Scientist: A glutamine on a strand of the target, L antigen family member 3, is touched by both chains of this antibody Fv. I want to understand the site around it, starting from these sequences.

Target: MATGGDSNLEAGKLEFSLDVPFPSSHEALIALRSLSPDQEPRRGGISKQLSVSGSTLSVRWSADEARILRVSVSSFLDHLSLVIETMEMFGPSLLCDAAQVC

Starting design: VH: EVQLVESGGGLVQPGGSLRLSCAASGFDFSLSNMNWVRQAPGKGLEWVGEIRSEVLNYTTHYAESVKGRFTISRDDSKNSLYLQMNSLKTEDTAVYYCARIIDPWYIIPDENSGIEPWGQGTTVTVSS VL: DIVMTQTPLSLSVTPGQPASISCKSSQSLQKFEDQPALNWVLQKPGQSPQRLIYEASKRDSGVPDRFSGSGSGTDFTLKISRVEAEDVGVYYCMQNYGDPTFGQGTKLEIK

Backbone model:
């Protein structure tokens, strides 16, 4: 939650996080690869950090506005759903490139 | 033991080319984002460029001062990092270090996650 | 590029006395409230650089607790509570918010 007071003088960034468990660290790393953003420069007003610890993919957001946060989280969830569905239907190897992780 | 060892430095004329190598051991090189950093004589540290791990699609980024002239590559099967330097200028004279610098936006822990080793450096002199 | 500015560029300190080094960035380095992308790196004479502090205030393993980092946003400070002979070298702040850049360095000497 954003910290409050007089918002213009003490406004902080809004933060949100999500932990997604996978059956193995291998699958979590494949998900990280599939869900990583393009090489584009970071957009102003929002930051996203992806990390893998064990078999859990963790995502942390920081945003200036709730609208920007909601859009980014919604977009991530849409892509996550596709990744999970692909892994369940076709196995994690379909999401792999010629990568050492695979 | 975590170790980075650079090699390939030497004397070269302006306009020439040189290829540096960095051999890594003691940490998971294939999961690491690897960097080149240089230090001109009597000067501070200057980042040269980065090549990311395979998980991040081996993407590269370069300092503006070397873009178009330098190319970073890696061979994960040999735990080796490379810097191809072309069209060398006298201002490229420096000690070149390879280093692991952690990407704060994509965190993949391993046994030695959080450690940022630097090599001992290799000297490149560009002189007519 | 994110420009990093250090002050002072040189320090001469009597053993046992404190030292303080300032680093300012040309833009905010805040990733999250508690994780600025600011690091302190020491290069001892004749040696390769080594990281001391990450995320502005977190000490690497083996770094004595007389070293402390602080700051957020664009303003950061490295303090050494009691300088010892082994602390001699050049201290750099480095940001990894974007493509890494370094401050000019602060040379610490014992008087």
């Amino acid at each position: 939650m954003a910290t409050g007071g007089d918002s213009n003088l003490e406004a902080g960034k809004l933060e949100f996080s999500l932990d997604v468990p996978f059956p193995s660290s291998h699958e979590a790393l494949i998900a990280l690869r599939s869900l990583s953003p393009d090489q584009e420069p970071r957009r102003g007003g929002i930051s996203k950090q992806l990390s893998v610890s064990g078999s859990t993919l963790s995502v942390r957001w920081s945003a200036d506005e709730a609208r920007i946060l909601r859009v980014s989280v919604s977009s991530f969830l849409d892509h996550l759903s596709l990744v999970i569905e692909t892994m369940e239907m076709f196995g994690p190897s379909l999401l792999c490139d010629a990568a050492q992780v695979c | 033991e975590v170790q980075l060892v650079e090699s390939g430095g030497g004397l070269v004329q302006p306009g020439g080319s040189l290829r540096l190598s960095c051999a890594a051991s003691g940490f998971d090189f294939s999961l690491s984002n690897m960097n080149w950093v240089r230090q001109a004589p009597g000067k501070g540290l200057e980042w040269v460029g980065e090549i990311r791990s395979e998980v991040l699609n081996y993407t590269t980024h370069y300092a503006e001062s070397v873009k178009g002239r330098f190319t970073i590559s890696r061979d994960d099967s040999k735990n080796s990092l490379y810097l191809q330097m072309n069209s060398l200028k006298t201002e490229d004279t420096a000690v070149y270090y390879c280093a692991r610098i952690i990407d704060p936006w994509y965190i993949i822990p391993d046994e030695n996650s959080g450690i940022e080793p630097w090599g001992q450096g290799t000297t490149v002199t560009v002189s007519s | 590029d994110i420009v990093m500015t250090q002050t002072p560029l040189s320090l001469s300190v009597t053993p046992g006395q404190p030292a303080s080094i300032s680093c300012k960035s040309s833009q905010s380095l805040q990733k999250f409230e508690d994780q600025p992308a600011l690091n302190w790196v020491l290069q001892k004479p004749g040696q390769s650089p080594q990281r001391l502090i990450y995320e502005a205030s977190k000490r690497d393993s083996g770094v004595p607790d007389r070293f402390s980092g602080s700051g957020s946003g664009t303003d950061f400070t490295l303090k050494i509570s009691r300088v010892e002979a082994e602390d001699v070298g050049v201290y750099y702040c480095m940001q990894n918010y974007g493509d890494p850049t370094f401050g000019q360095g602060t040379k610490l000497e014992i008087k």

Colleague: That glutamine is Q49. Binder residues carry HC or LC for the heavy or light chain, and numbering runs sequentially along each chain, without an antibody scheme. Every structure and binding effect here is computed, and none is measured.

HC CDR3 lies along the target strand, making backbone hydrogen bonds to Q49, L50 and V52, while HC I108 reaches L29 and L32 on a target helix. HC CDR2 meets target R33. In LC CDR1, F32 rests against target E15, Q49, R60, W61 and S62.

Scientist: What would you expect I to W at HC position 108 to do to binding?

Colleague: Probably weaken it greatly. The isoleucine sits against target L29 and L32, an aliphatic side chain on an aliphatic patch. The mutant has no reliable modelled pose, so I can only infer that the indole is too bulky there.

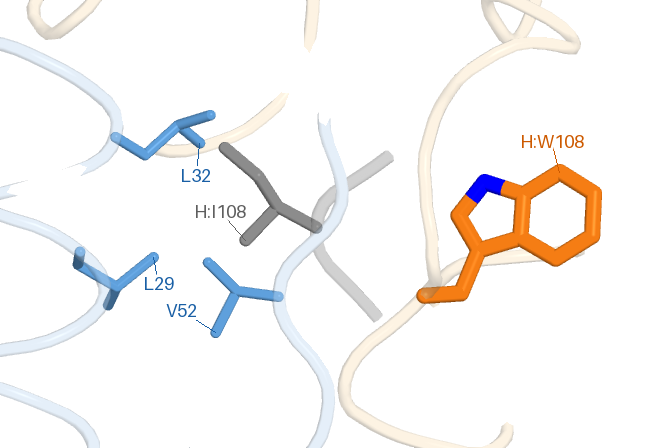
I to W at HC position 108, overlaid on the earlier pose, with the old side chain gray, the new one orange and target L29, L32 and V52 blue. Only one of the repeated predictions is pictured each time, with dashes for its possible hydrogen bonds; some don't hold up in repeat predictions, and the text doesn't count them.

Scientist: Does P to V at HC position 109 damage the interface?

Colleague: No, it likely benefits binding a great deal, and this mutant becomes the current lead. Proline only leans on target V52, whereas valine forms a backbone hydrogen bond with it and touches target S53. Proline lacks an amide hydrogen, so replacing it plausibly extends the pairing between loop and strand. LC Q35 also gains a hydrogen bond to target Q49.

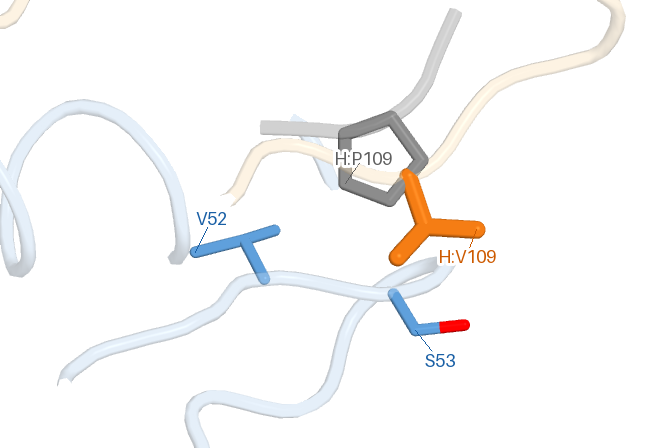
P to V at HC position 109, beside target V52 and S53.

Scientist: What does Q to W at LC position 35 do to the strength of the complex?

Colleague: It is predicted to weaken it sharply. The glutamine supplies that hydrogen bond to target Q49, and with tryptophan the binder cannot be placed with confidence. A large ring is presumably a poor substitute for a slim amide that both donates and accepts hydrogen bonds.

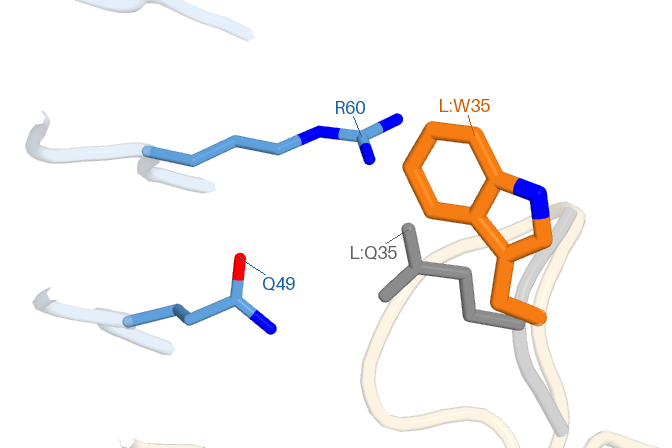
Q to W at LC position 35, overlaid on the earlier pose near target Q49 and R60.

Scientist: Suppose F to Y at LC position 32 is introduced. What happens to binding?

Colleague: It probably weakens a lot. In the current lead, phenylalanine contacts target Q49, R60, W61 and S62. Tyrosine adds a hydrogen bond to the R60 backbone but leaves W61. The salt bridge from LC D34 to target R60 disappears too, as does the bond from LC Q35 to Q49. Accommodating the hydroxyl may shift the loop, costing more than the new bond repays.

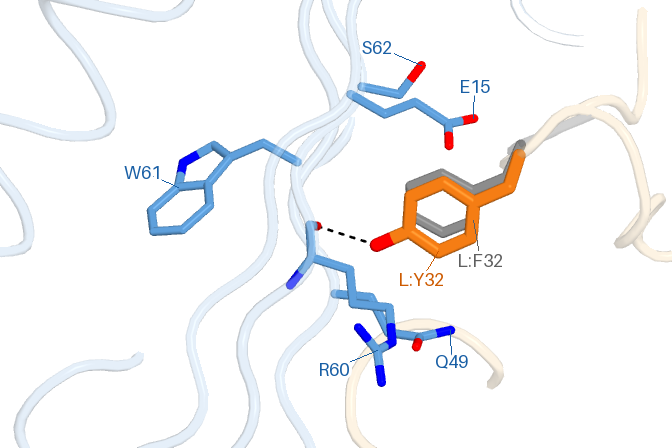
F to Y at LC position 32, among target E15, Q49, R60, W61 and S62.

Scientist: Would you keep or drop the mutant with L to Y at HC position 56?

Colleague: Drop it; predicted binding suffers badly. This CDR2 leucine only grazes target S36, and tyrosine just brushes target L32 and S36. Such faint contacts do not explain so large a loss.

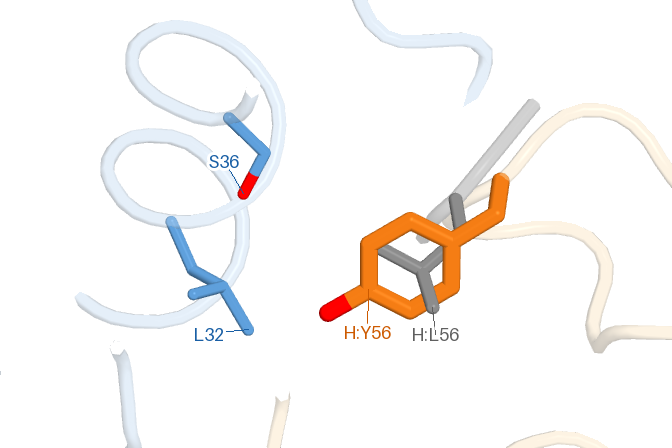
L to Y at HC position 56, near target L32 and S36.

Scientist: What effect, if any, do you expect from Y to A at HC position 106?

Colleague: Probably much weaker binding. The tyrosine lies against target S36 and L50, and the alanine mutant yields no trustworthy pose. A methyl group is likely too small to cover the surface that the ring occupies.

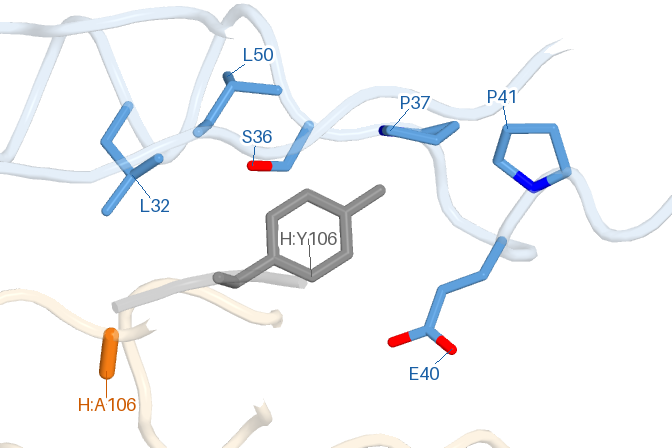
Y to A at HC position 106, overlaid on the earlier pose near target L32, S36, P41 and L50.

Scientist: Can you tell me whether E to H at LC position 33 harms the interface?

Colleague: No, binding likely holds about level, and the current lead stays. Glutamate hardly reaches target N8 and E15. Histidine contacts target E10 and E15, bonding to E15 through both backbone and side chain. That looks a better match for an acidic patch, but exposed hydrogen bonds may gain little over bonds to water.

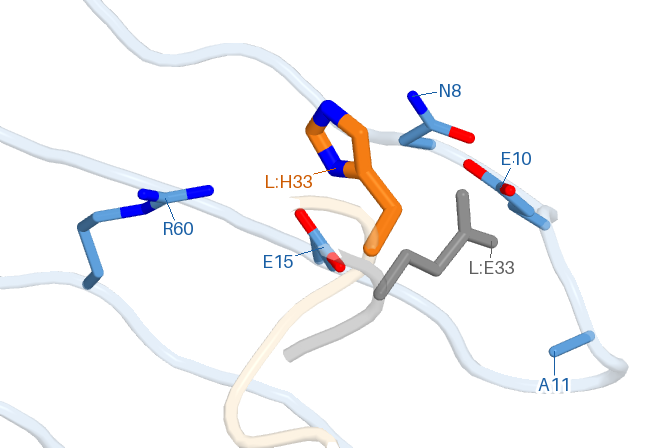
E to H at LC position 33, with target N8, E10 and E15.

Scientist: How does Q to P at LC position 35 affect the strength of the complex?

Colleague: It weakens it severely in the prediction. No dependable pose emerges. Proline cannot reproduce the side-chain hydrogen bond to target Q49, and it constrains the backbone. Since tryptophan also fares poorly, I infer that the glutamine's amide matters.

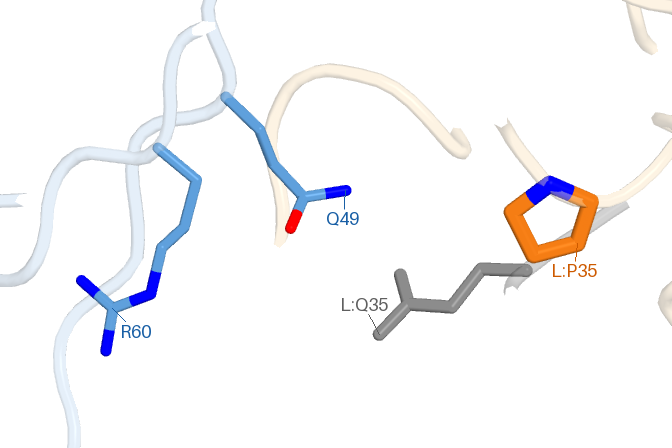
Q to P at LC position 35, near target Q49 and R60.

Scientist: Suppose the binder carries F to E at LC position 32. What then?

Colleague: Binding would probably fall steeply. The phenyl ring spans target Q49 and the stretch from R60 to S62, while the mutant's placement is uncertain. Target R60 might seem to invite an acid, but this spot appears to prefer a flat, nonpolar face.

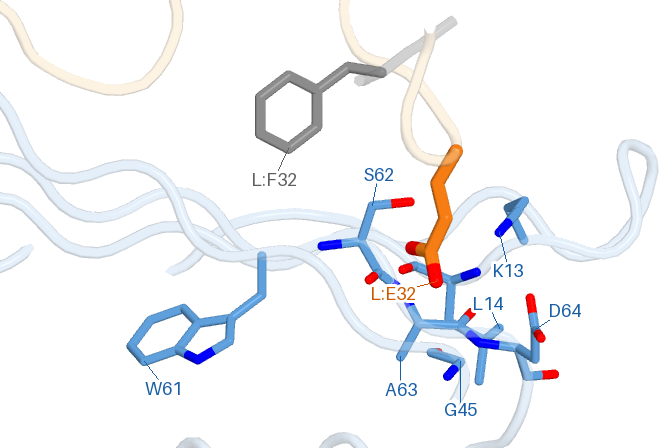
F to E at LC position 32, overlaid on the earlier pose near target K13, W61, S62 and D64.

Scientist: Is Y to K at HC position 106 one to keep or drop?

Colleague: Drop it; modelled binding suffers heavily. There is no reliable pose to show what replaces the tyrosine's contacts with target S36 and L50. Lysine has the length that alanine lacks, so size alone seems insufficient, and burying a charge beside L50 may be costly.

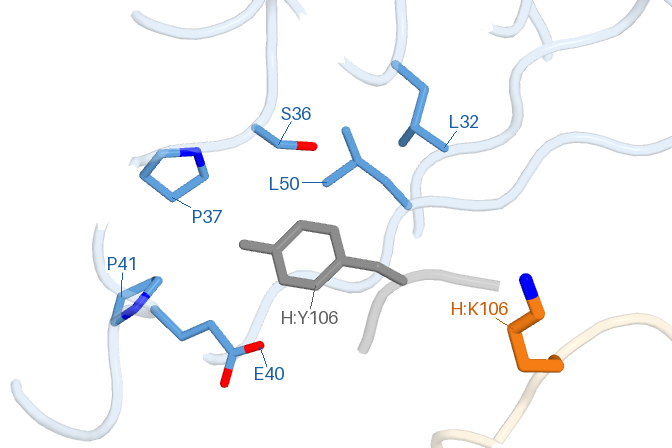
Y to K at HC position 106, overlaid on the earlier pose near target L32, S36, E40 and L50.

Scientist: What would you expect from L to F at HC position 56?

Colleague: Probably nothing notable, so leucine stays. Phenylalanine trades a glancing touch on target S36 for packing against target L32. A ring is evidently tolerated, which points to the hydroxyl as tyrosine's problem here, perhaps because it loses water without finding a partner.

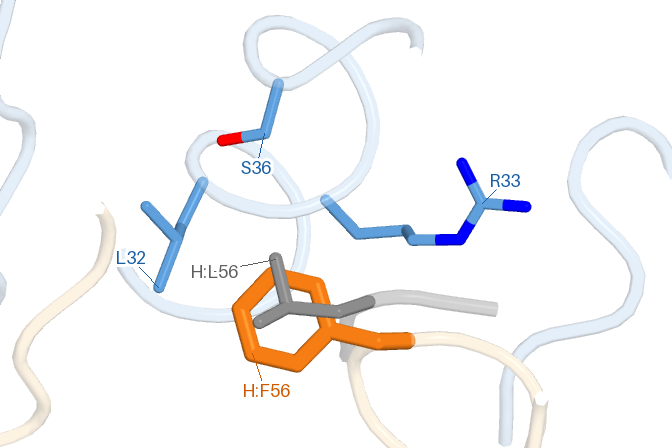
L to F at HC position 56, beside target L32, R33 and S36.

Scientist: Does I to T at HC position 107 damage the interface?

Colleague: Yes, binding likely suffers. Threonine retains the backbone hydrogen bonds to target L50 and V52 and the contact with S51. It loses the isoleucine's packing against target Q49, however, and LC Q35 loses its bond to that residue. The larger, nonpolar side chain may hold Q49 where the LC can reach it.

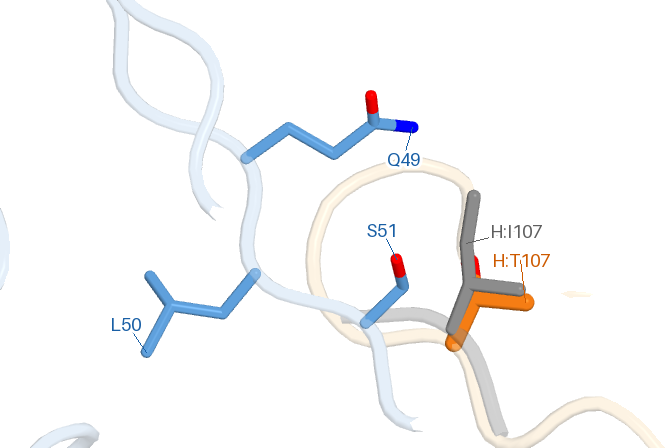
I to T at HC position 107, along target Q49, L50 and S51.

Scientist: What does F to D at LC position 32 do to the complex?

Colleague: It is expected to weaken it greatly. The ring that covers target Q49, R60, W61 and S62 is gone, and no convincing pose remains. Aspartate, like glutamate, offers charge and little nonpolar surface. Together with the tyrosine result, this suggests a preference for a plain phenyl ring.

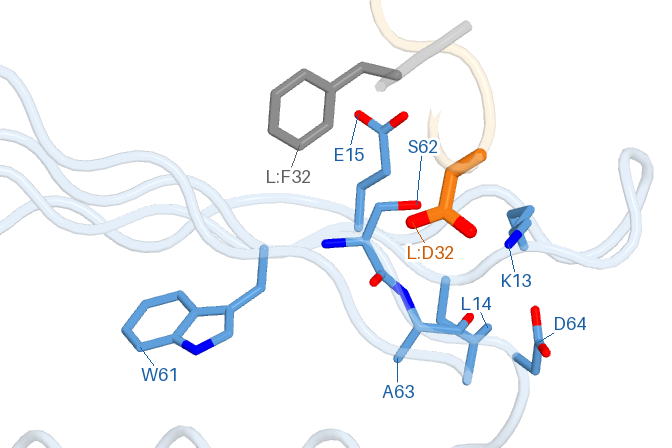
F to D at LC position 32, overlaid on the earlier pose near target K13, E15, W61 and S62.

Scientist: Suppose Y to I at HC position 106 is introduced. What happens?

Colleague: Binding likely improves, and this becomes the current lead, with HC V109 retained. Where tyrosine touches target S36 and L50, isoleucine settles against L32 on the target helix. Given alanine and lysine, the position seems to need a substantial hydrophobic side chain, though it need not be aromatic.

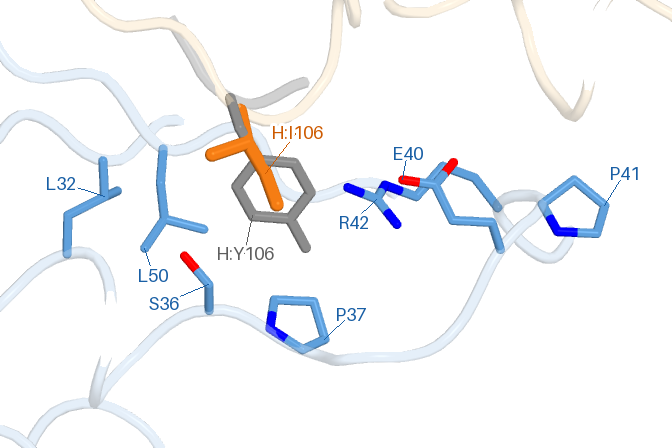
Y to I at HC position 106, among target L32, S36, P41 and L50.

Scientist: Would you keep or drop K to I at LC position 31?

Colleague: Keep it; predicted binding improves, and it joins HC I106 and V109 in the current lead. Lysine only skims target S47, Q49 and S62. Isoleucine makes a backbone hydrogen bond to S47, and LC F32 now reaches S47 too. Because that bond uses the main chain, the substitution may work by repositioning the loop.

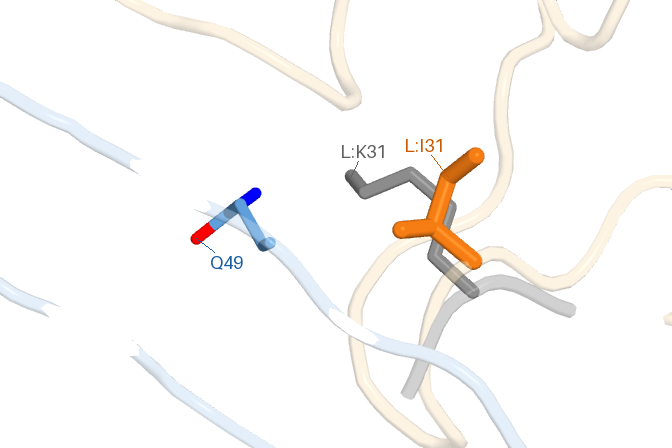
K to I at LC position 31, near target Q49.

Scientist: In that background, what do you expect I to Y at HC position 106 to do?

Colleague: Probably weaken binding, so isoleucine stays. The restored tyrosine contacts target S36, P41 and L50 in place of L32, while LC I31 and F32 both lose their contacts with target S47. This suggests that HC position 106 influences how the LC sits.

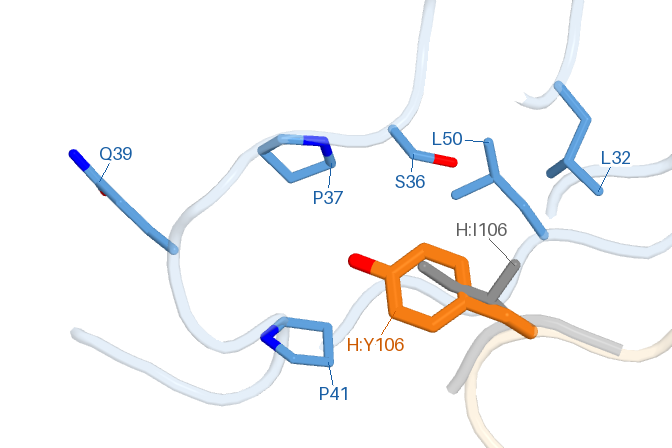
I to Y at HC position 106, with target L32, S36, P41 and L50.

Scientist: Which design comes out best overall?

Colleague: The one combining P to V at HC position 109, Y to I at HC position 106 and K to I at LC position 31. It is predicted to bind far better than the starting design, and its interface is modelled with confidence.

Final design: VH: EVQLVESGGGLVQPGGSLRLSCAASGFDFSLSNMNWVRQAPGKGLEWVGEIRSEVLNYTTHYAESVKGRFTISRDDSKNSLYLQMNSLKTEDTAVYYCARIIDPWIIIVDENSGIEPWGQGTTVTVSS VL: DIVMTQTPLSLSVTPGQPASISCKSSQSLQIFEDQPALNWVLQKPGQSPQRLIYEASKRDSGVPDRFSGSGSGTDFTLKISRVEAEDVGVYYCMQNYGDPTFGQGTKLEIK

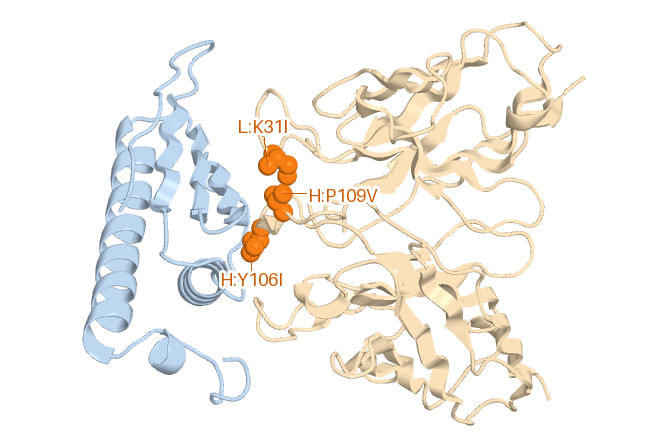
The whole final complex, with the target pale blue, the binder pale orange and the side chains that differ from the start as orange spheres.

Scientist: So what does this target want from a binder?

Colleague: The predictions favor an HC CDR3 whose backbone pairs with the target strand from Q49 to V52, through HC P104, W105, I107 and V109, with an amide hydrogen available at position 109. They favor branched hydrophobic side chains alongside: HC I106 and I108 against the target's helical leucines, and HC I107 against target Q49 and S51. HC E54, V55 and N57 engage target R33, though no substitution tests them.

On the LC, they favor isoleucine at 31, whose backbone bonds to target S47, phenylalanine at 32 and glutamine at 35 for target Q49, with LC D34 paired to target R60.

They disfavor tryptophan at HC 108, threonine at HC 107, alanine or lysine at HC 106 and tyrosine at HC 56, along with acids or tyrosine at LC 32 and tryptophan or proline at LC 35. Extra contacts at the rim, as with histidine at LC 33 or phenylalanine at HC 56, bring no predicted gain.